The starting design is an antibody Fv directed at a methylated-DNA-[protein]-cysteine S-methyltransferase DNA binding domain-containing protein from Acidobacteriota.

The target sequence, possibly a single domain of that protein: MSWDPVYRLVKQIPRGRVLTYGALARALRLQGGARSAGRAMAASPSGKGIPWHRVVGDRGRILIREPYASLQRKLLESEGVAVVGHQVDLAQHLWNPPHKSTRRKKKKSSRPS

The starting design: VH: QVQLQESGPGLVKPSETLSLTCTVSGFSVSGAFWHWVRQAPGKGLEWLGVIYSDIELYYNTPFTSRLTISVDTSKNQFSLKLSSVTAADTAVYYCARDAGRYFDHWGQGTLVTVSS VL: EIVLTQSPDFQSVTPKEKVTITCRASQSVENLLHWYQQKPDQSPKLLIKHASTLASGIPSRFSGSGSGTDFTLTINSLEAEDAATYYCQQSYSVPFTFGQGTKLEIK

All structures and outcomes here come from computational prediction and assessment of the interface, not from measurement. The prefixes H: and L: mark the antibody's heavy and light chains, and unprefixed residues belong to the target. Numbering runs sequentially along each chain and follows no antibody scheme.

At the start, H:Phe33, H:Tyr52, H:Leu57, H:Arg101 and L:Val94 cover a largely hydrophobic helix face made of Pro67, Tyr68, Leu71 and Leu75. H:Phe27, H:Gly31 and H:Asp98 meet a target loop at Ser46 and Gly47, while L:His50 rests against Ala43 and L:Tyr92 against Arg65. Each candidate is compared with the parent sequence, meaning the best design so far.

What does L:Asn31→Ser do in CDR-L1, where the asparagine has no steady contact with the target?

Result: Predicted binding is essentially unchanged, and the parent sequence stays. Serine finds no lasting partner either, so exchanging these small polar residues probably matters little to the interface.

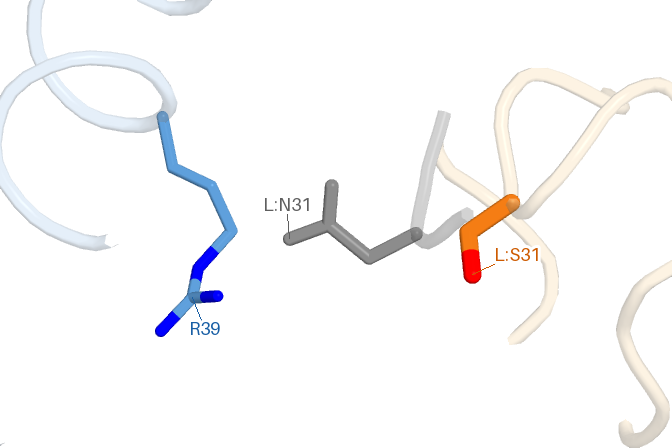
L:Asn31→Ser is shown near Arg39, with the old side chain in gray, the new one in orange and the target in blue. These views use one predicted model apiece and draw its polar contacts as dashes; the description keeps to bonds found in a majority of the models.

How does L:Glu30→Asp / L:Val94→Ala fare? The glutamate in CDR-L1 has no steady target contact, and the valine in CDR-L3 lies against Pro67.

Result: Predicted binding is improved, and this candidate becomes the parent sequence. L:Asp30 forms salt bridges with Arg35 and Arg39, while L:Ala94 sits against Glu66 and shares a backbone hydrogen bond with it. Elsewhere, H:Val50 meets Pro67, H:Tyr58 meets Glu66, and H:Arg101 reaches Ala42 and is no longer close to the like charge of Arg65, although H:Phe27 loses Gly47. The shorter acid may suit the arginine pair, and alanine may let the backbones approach, but neither substitution can be credited alone.

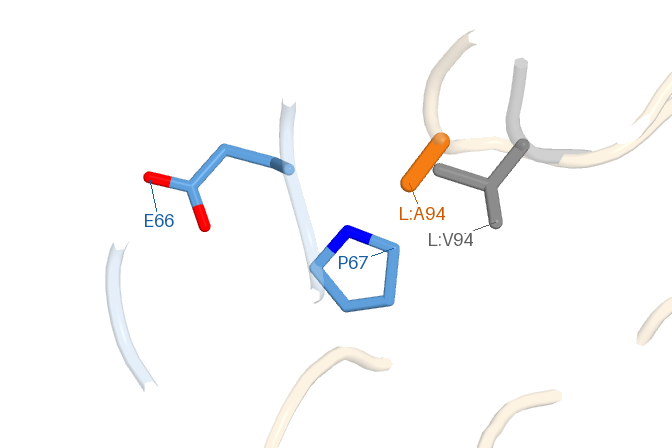
L:Val94→Ala is shown with Glu66 and Pro67.

What follows from H:Phe33→Leu in CDR-H1, where the aromatic ring contacts Tyr68 and Leu71?

Result: The substitution is computed to be favorable and is carried forward. Leucine keeps both contacts, H:Phe27 regains Gly47, H:Ile55 reaches Lys74, and H:Asp98 settles against Tyr68. A less bulky residue here plausibly lets the surrounding loops fit more closely.

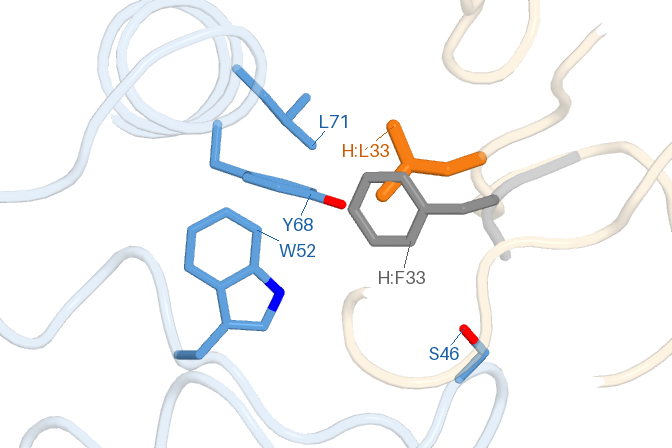
H:Phe33→Leu is shown among Ser46, Trp52, Tyr68 and Leu71.

What is the effect of H:Tyr58→Val / L:Leu32→Ser? The tyrosine in CDR-H2 lies against Glu66, and the leucine in CDR-L1 only grazes Ala42.

Result: There is a large predicted loss, and neither substitution is kept. H:Val58 contacts Pro67 in place of Glu66, and L:Ser32 has no steady target contact. Shrinking both side chains may remove useful packing, though their shares of the loss cannot be separated.

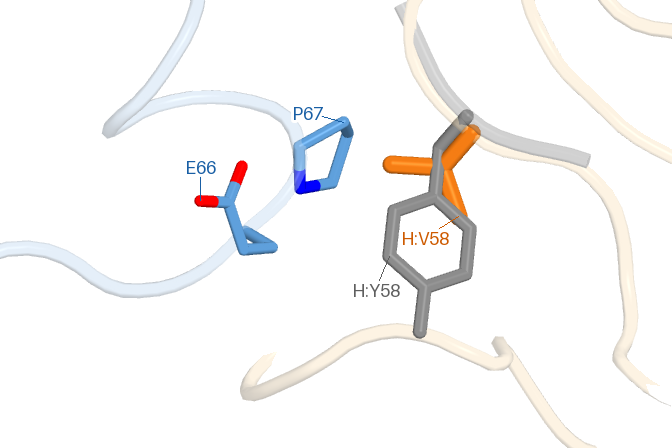
H:Tyr58→Val is shown beside Glu66 and Pro67.

How does the design respond to H:Tyr52→Leu in CDR-H2, where the tyrosine spans Leu71 and Leu75?

Result: Predicted binding is greatly reduced, so tyrosine stays. The new leucine touches Leu71 and Lys74 but not Leu75. Contacts also disappear between H:Leu57 and Leu71, L:Asn31 and Arg39, and L:Ala94 and Glu66. The broad ring seems to cover this helix, and help seat the Fv, in a way that leucine cannot.

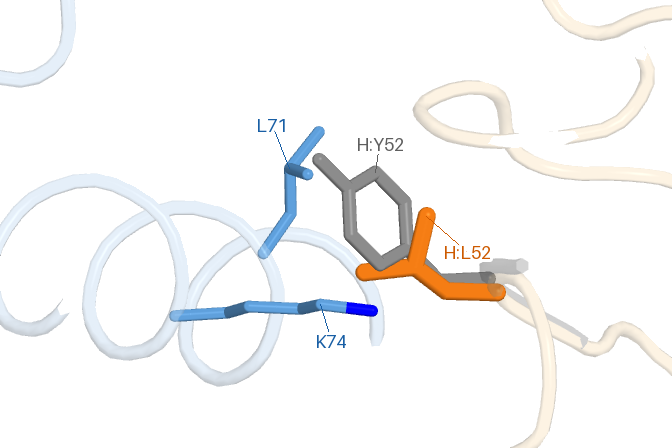
H:Tyr52→Leu is shown with Leu71 and Lys74, with the old binder superimposed on the new pose.

What happens with H:Arg101→Trp in CDR-H3, where the arginine rests against Ala42 and Tyr68?

Result: This candidate is computed to be strongly unfavorable and is set aside. Tryptophan keeps both contacts and adds a hydrogen bond to the Ala42 backbone, with further gains at Pro67 and Arg65 elsewhere. However, H:Ala99 loses its backbone hydrogen bond with Ser46, H:Asp98 its packing against Tyr68, and H:Phe27 its contact with Gly47. The rigid indole probably fits at the expense of its neighbors.

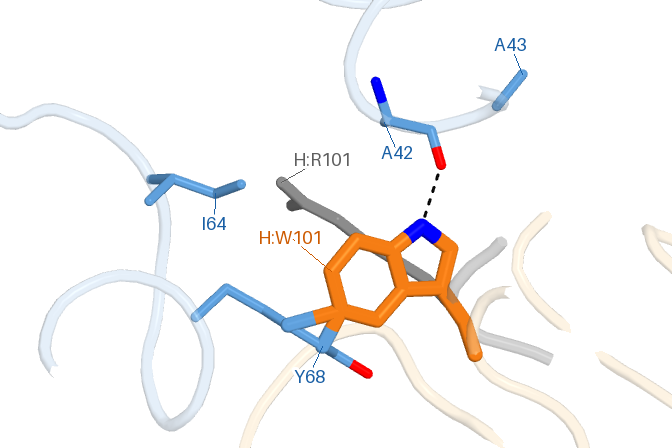
H:Arg101→Trp is shown with Ala42, Ala43, Ile64 and Tyr68.

What comes of H:Leu57→Val in CDR-H2, where the leucine touches Leu71?

Result: Predicted binding stays about level, and the parent sequence is retained. Valine makes no steady target contact, but H:Glu56 gains a salt bridge with Lys74 and H:Tyr58 reaches Pro67. These gains may offset the missing contact.

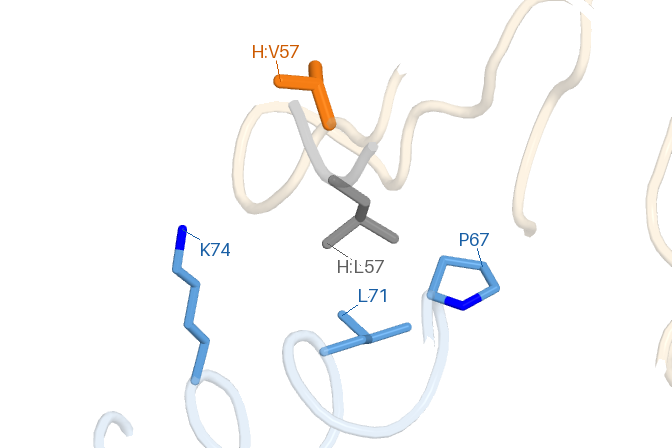
H:Leu57→Val is shown near Pro67, Leu71 and Lys74.

How does L:Leu32→His fare, given the leucine's glancing contact with Ala42?

Result: Predicted binding is reduced, and leucine is kept. Histidine brushes Ala42 just as lightly, so the target contacts do not explain the difference.

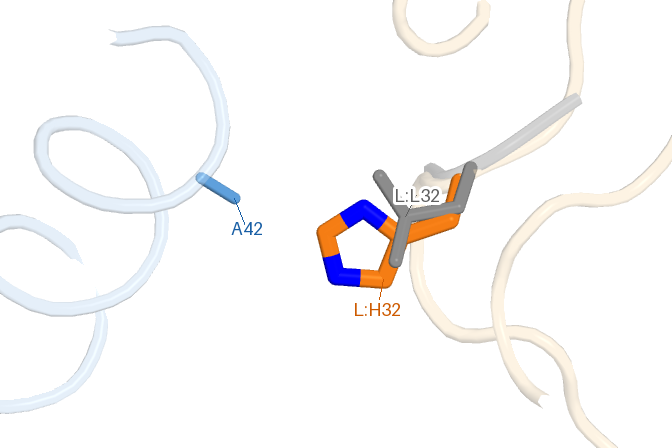
L:Leu32→His is shown beside Ala42.

What does H:Val50→Gln do in CDR-H2, where the valine sits against Pro67?

Result: A large predicted loss leaves the parent sequence in place. Glutamine still contacts Pro67, while H:Leu57 loses Leu71 and H:Glu56 moves against Leu71 and Lys74. A longer, polar side chain is probably a poor match for the nonpolar proline ring, since burying an amide without hydrogen-bond partners is costly.

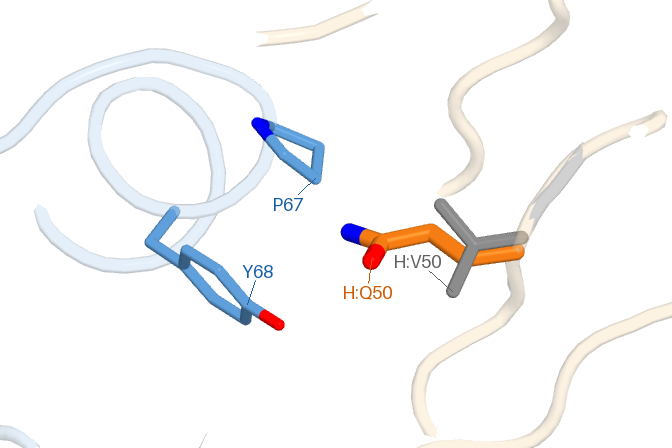
H:Val50→Gln is shown with Pro67 and Tyr68.

What about L:Ser91→Lys in CDR-L3, where the serine makes only slight contact with Tyr68?

Result: The substitution is computed to be unfavorable and is dropped. Lysine forms a hydrogen bond to Tyr68, but H:Asp98 no longer lies against that ring, and H:Ala99 loses its backbone bond with Ser46. The long, charged side chain may disturb CDR-H3 by more than its new bond repays.

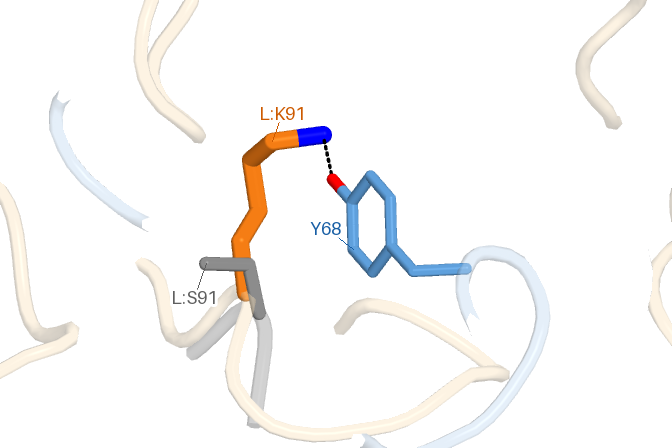
L:Ser91→Lys is shown next to Tyr68.

What is the effect of H:Ala99→Asn in CDR-H3, where the alanine shares a backbone hydrogen bond with Ser46?

Result: There is a predicted gain, and this candidate becomes the parent sequence. Asparagine hydrogen-bonds to the Ser46 backbone, and neighboring H:Gly100 gains a backbone bond with Ser44. A small amide appears well suited to the exposed backbone of this target loop.

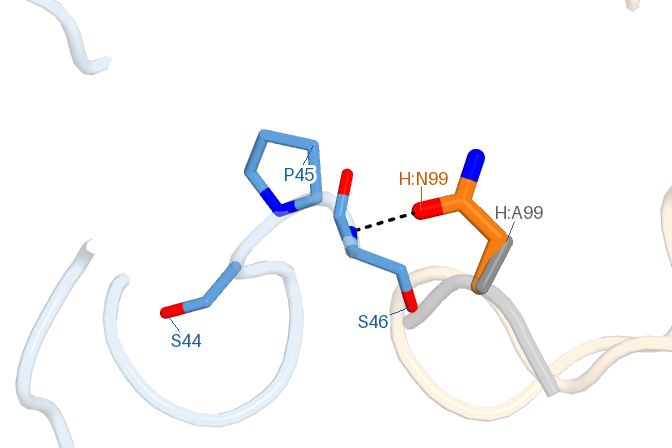
H:Ala99→Asn is shown with Ser44, Pro45 and Ser46.

How does H:Leu57→Met compare, with the leucine now touching both Pro67 and Leu71?

Result: Predicted binding is about the same, so leucine remains. Methionine has no steady target contact and H:Tyr52 loses Leu75, while H:Glu56 comes against Ser70, Leu71 and Lys74. As with valine at this position, the adjacent glutamate may compensate.

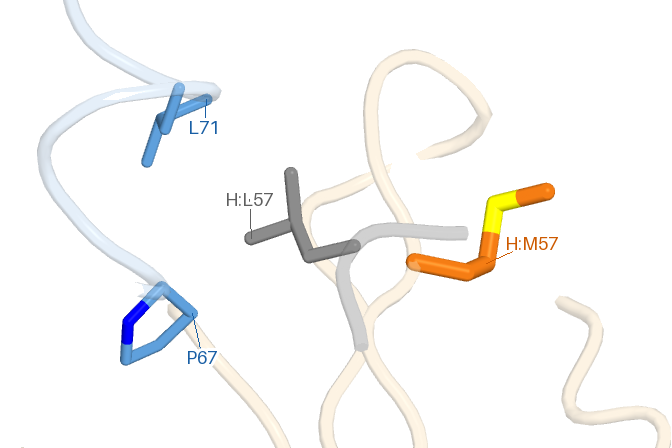
H:Leu57→Met is shown near Pro67 and Leu71.

What follows from H:Leu33→Pro, where the leucine lies against Tyr68 and Leu71?

Result: The change is computed to be roughly neutral and is not adopted. Proline only skims Ser46 and Leu71, and H:Tyr52 loses Leu75, but H:Gly31 gains a backbone hydrogen bond with Gly47. Taken with the phenylalanine comparison, this suggests that modest size matters more here than close contact with the helix.

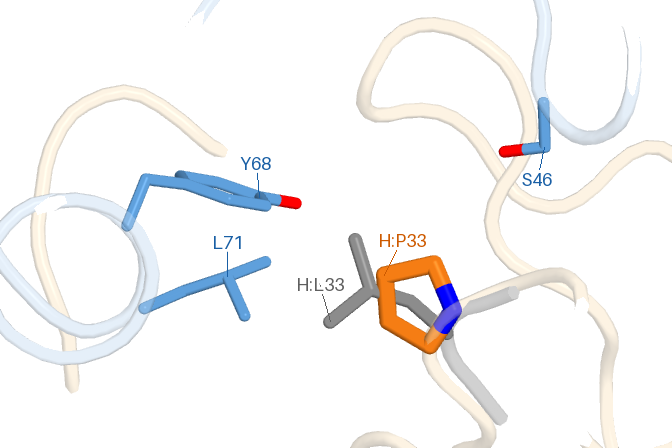
H:Leu33→Pro is shown with Ser46, Tyr68 and Leu71.

What happens with H:Asn99→Ala / H:Gly100→Ser? The asparagine hydrogen-bonds to the Ser46 backbone, and the glycine shares a backbone bond with Ser44.

Result: Predicted binding is reduced, and the parent sequence stands. H:Ser100 touches Ala43 and hydrogen-bonds to the backbones of Ala43 and Ser44. H:Ala99, however, hardly reaches Ser46, which also loses its contact with H:Phe27 and its bond with H:Asp98. Undoing the favorable asparagine likely contributes, and the effect of serine alone is unresolved.

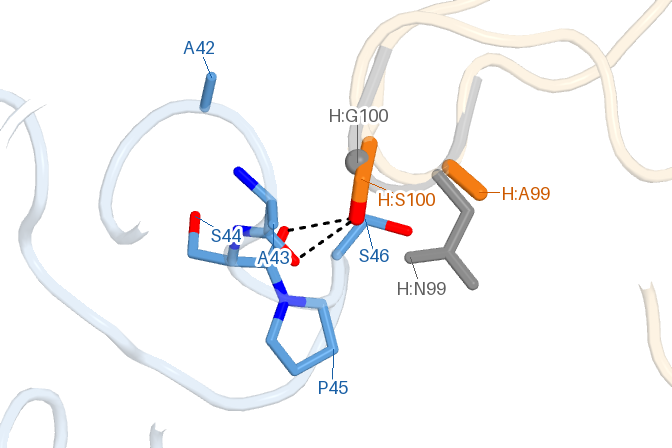
H:Asn99→Ala / H:Gly100→Ser is shown along the target stretch from Ala42 to Ser46.

What does H:Asp98→Arg do in CDR-H3? The aspartate makes a backbone hydrogen bond to Ser46, and it both lies against Tyr68 and hydrogen-bonds to it.

Result: The predicted loss is large, and aspartate is kept. The candidate cannot be placed reliably on the target, so its contacts are unknown. A longer side chain of opposite charge may well disrupt a position that links the target's loop and helix.

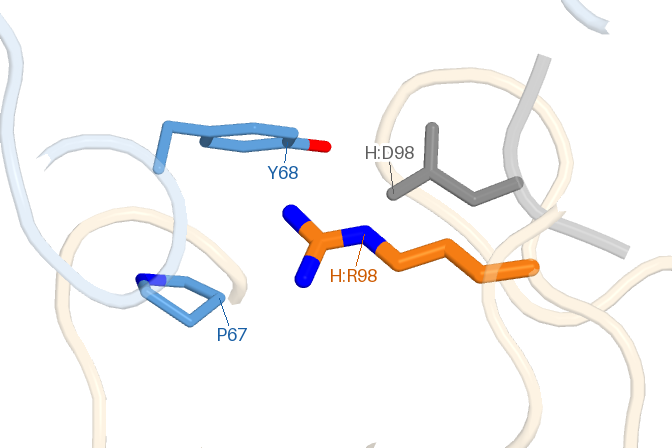
H:Asp98→Arg is shown with Pro67 and Tyr68.

The best design overall has this sequence: VH: QVQLQESGPGLVKPSETLSLTCTVSGFSVSGALWHWVRQAPGKGLEWLGVIYSDIELYYNTPFTSRLTISVDTSKNQFSLKLSSVTAADTAVYYCARDNGRYFDHWGQGTLVTVSS VL: EIVLTQSPDFQSVTPKEKVTITCRASQSVDNLLHWYQQKPDQSPKLLIKHASTLASGIPSRFSGSGSGTDFTLTINSLEAEDAATYYCQQSYSAPFTFGQGTKLEIK

It carries H:Phe33→Leu / H:Ala99→Asn / L:Glu30→Asp / L:Val94→Ala. Its predicted binding is greatly improved over the start, and its interface is modelled with confidence.

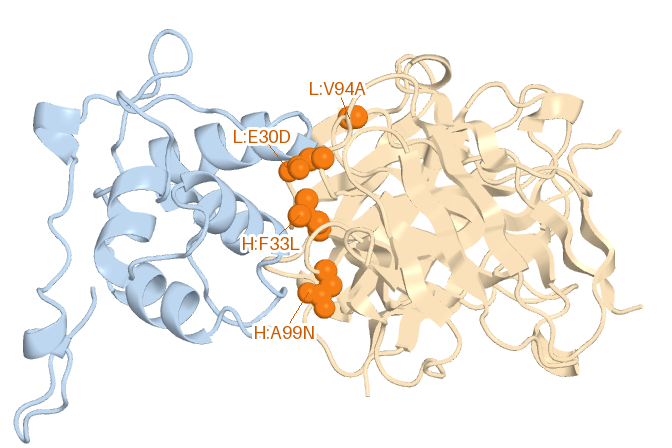
The whole final complex is shown with the target in pale blue, the binder in pale orange and the side chains that differ from the start as orange spheres.

What does this target want from a binder? On the helix face from Pro67 to Leu75, the predictions favor nonpolar cover of suitable size: compact H:Val50, aromatic H:Tyr52, and leucine or proline in preference to phenylalanine at H:33. Position H:57 is more forgiving, with leucine, valine and methionine faring alike.

Along the Ser44 to Ser46 loop, they favor hydrogen bonds from H:Asp98, H:Asn99 and H:Gly100, with H:Asp98 and H:Arg101 also engaging Tyr68. In the light chain, they favor the pairing of a short acid at L:30, facing Arg35 and Arg39, with a small residue at L:94 against Glu66.

The predictions argue against leucine at H:52, glutamine at H:50, arginine at H:98, tryptophan at H:101, lysine at L:91, histidine at L:32, and shrinking H:Tyr58 and L:Leu32 together. They also disfavor adding a hydrogen bond at the cost of the existing hold on Ser46 and Tyr68.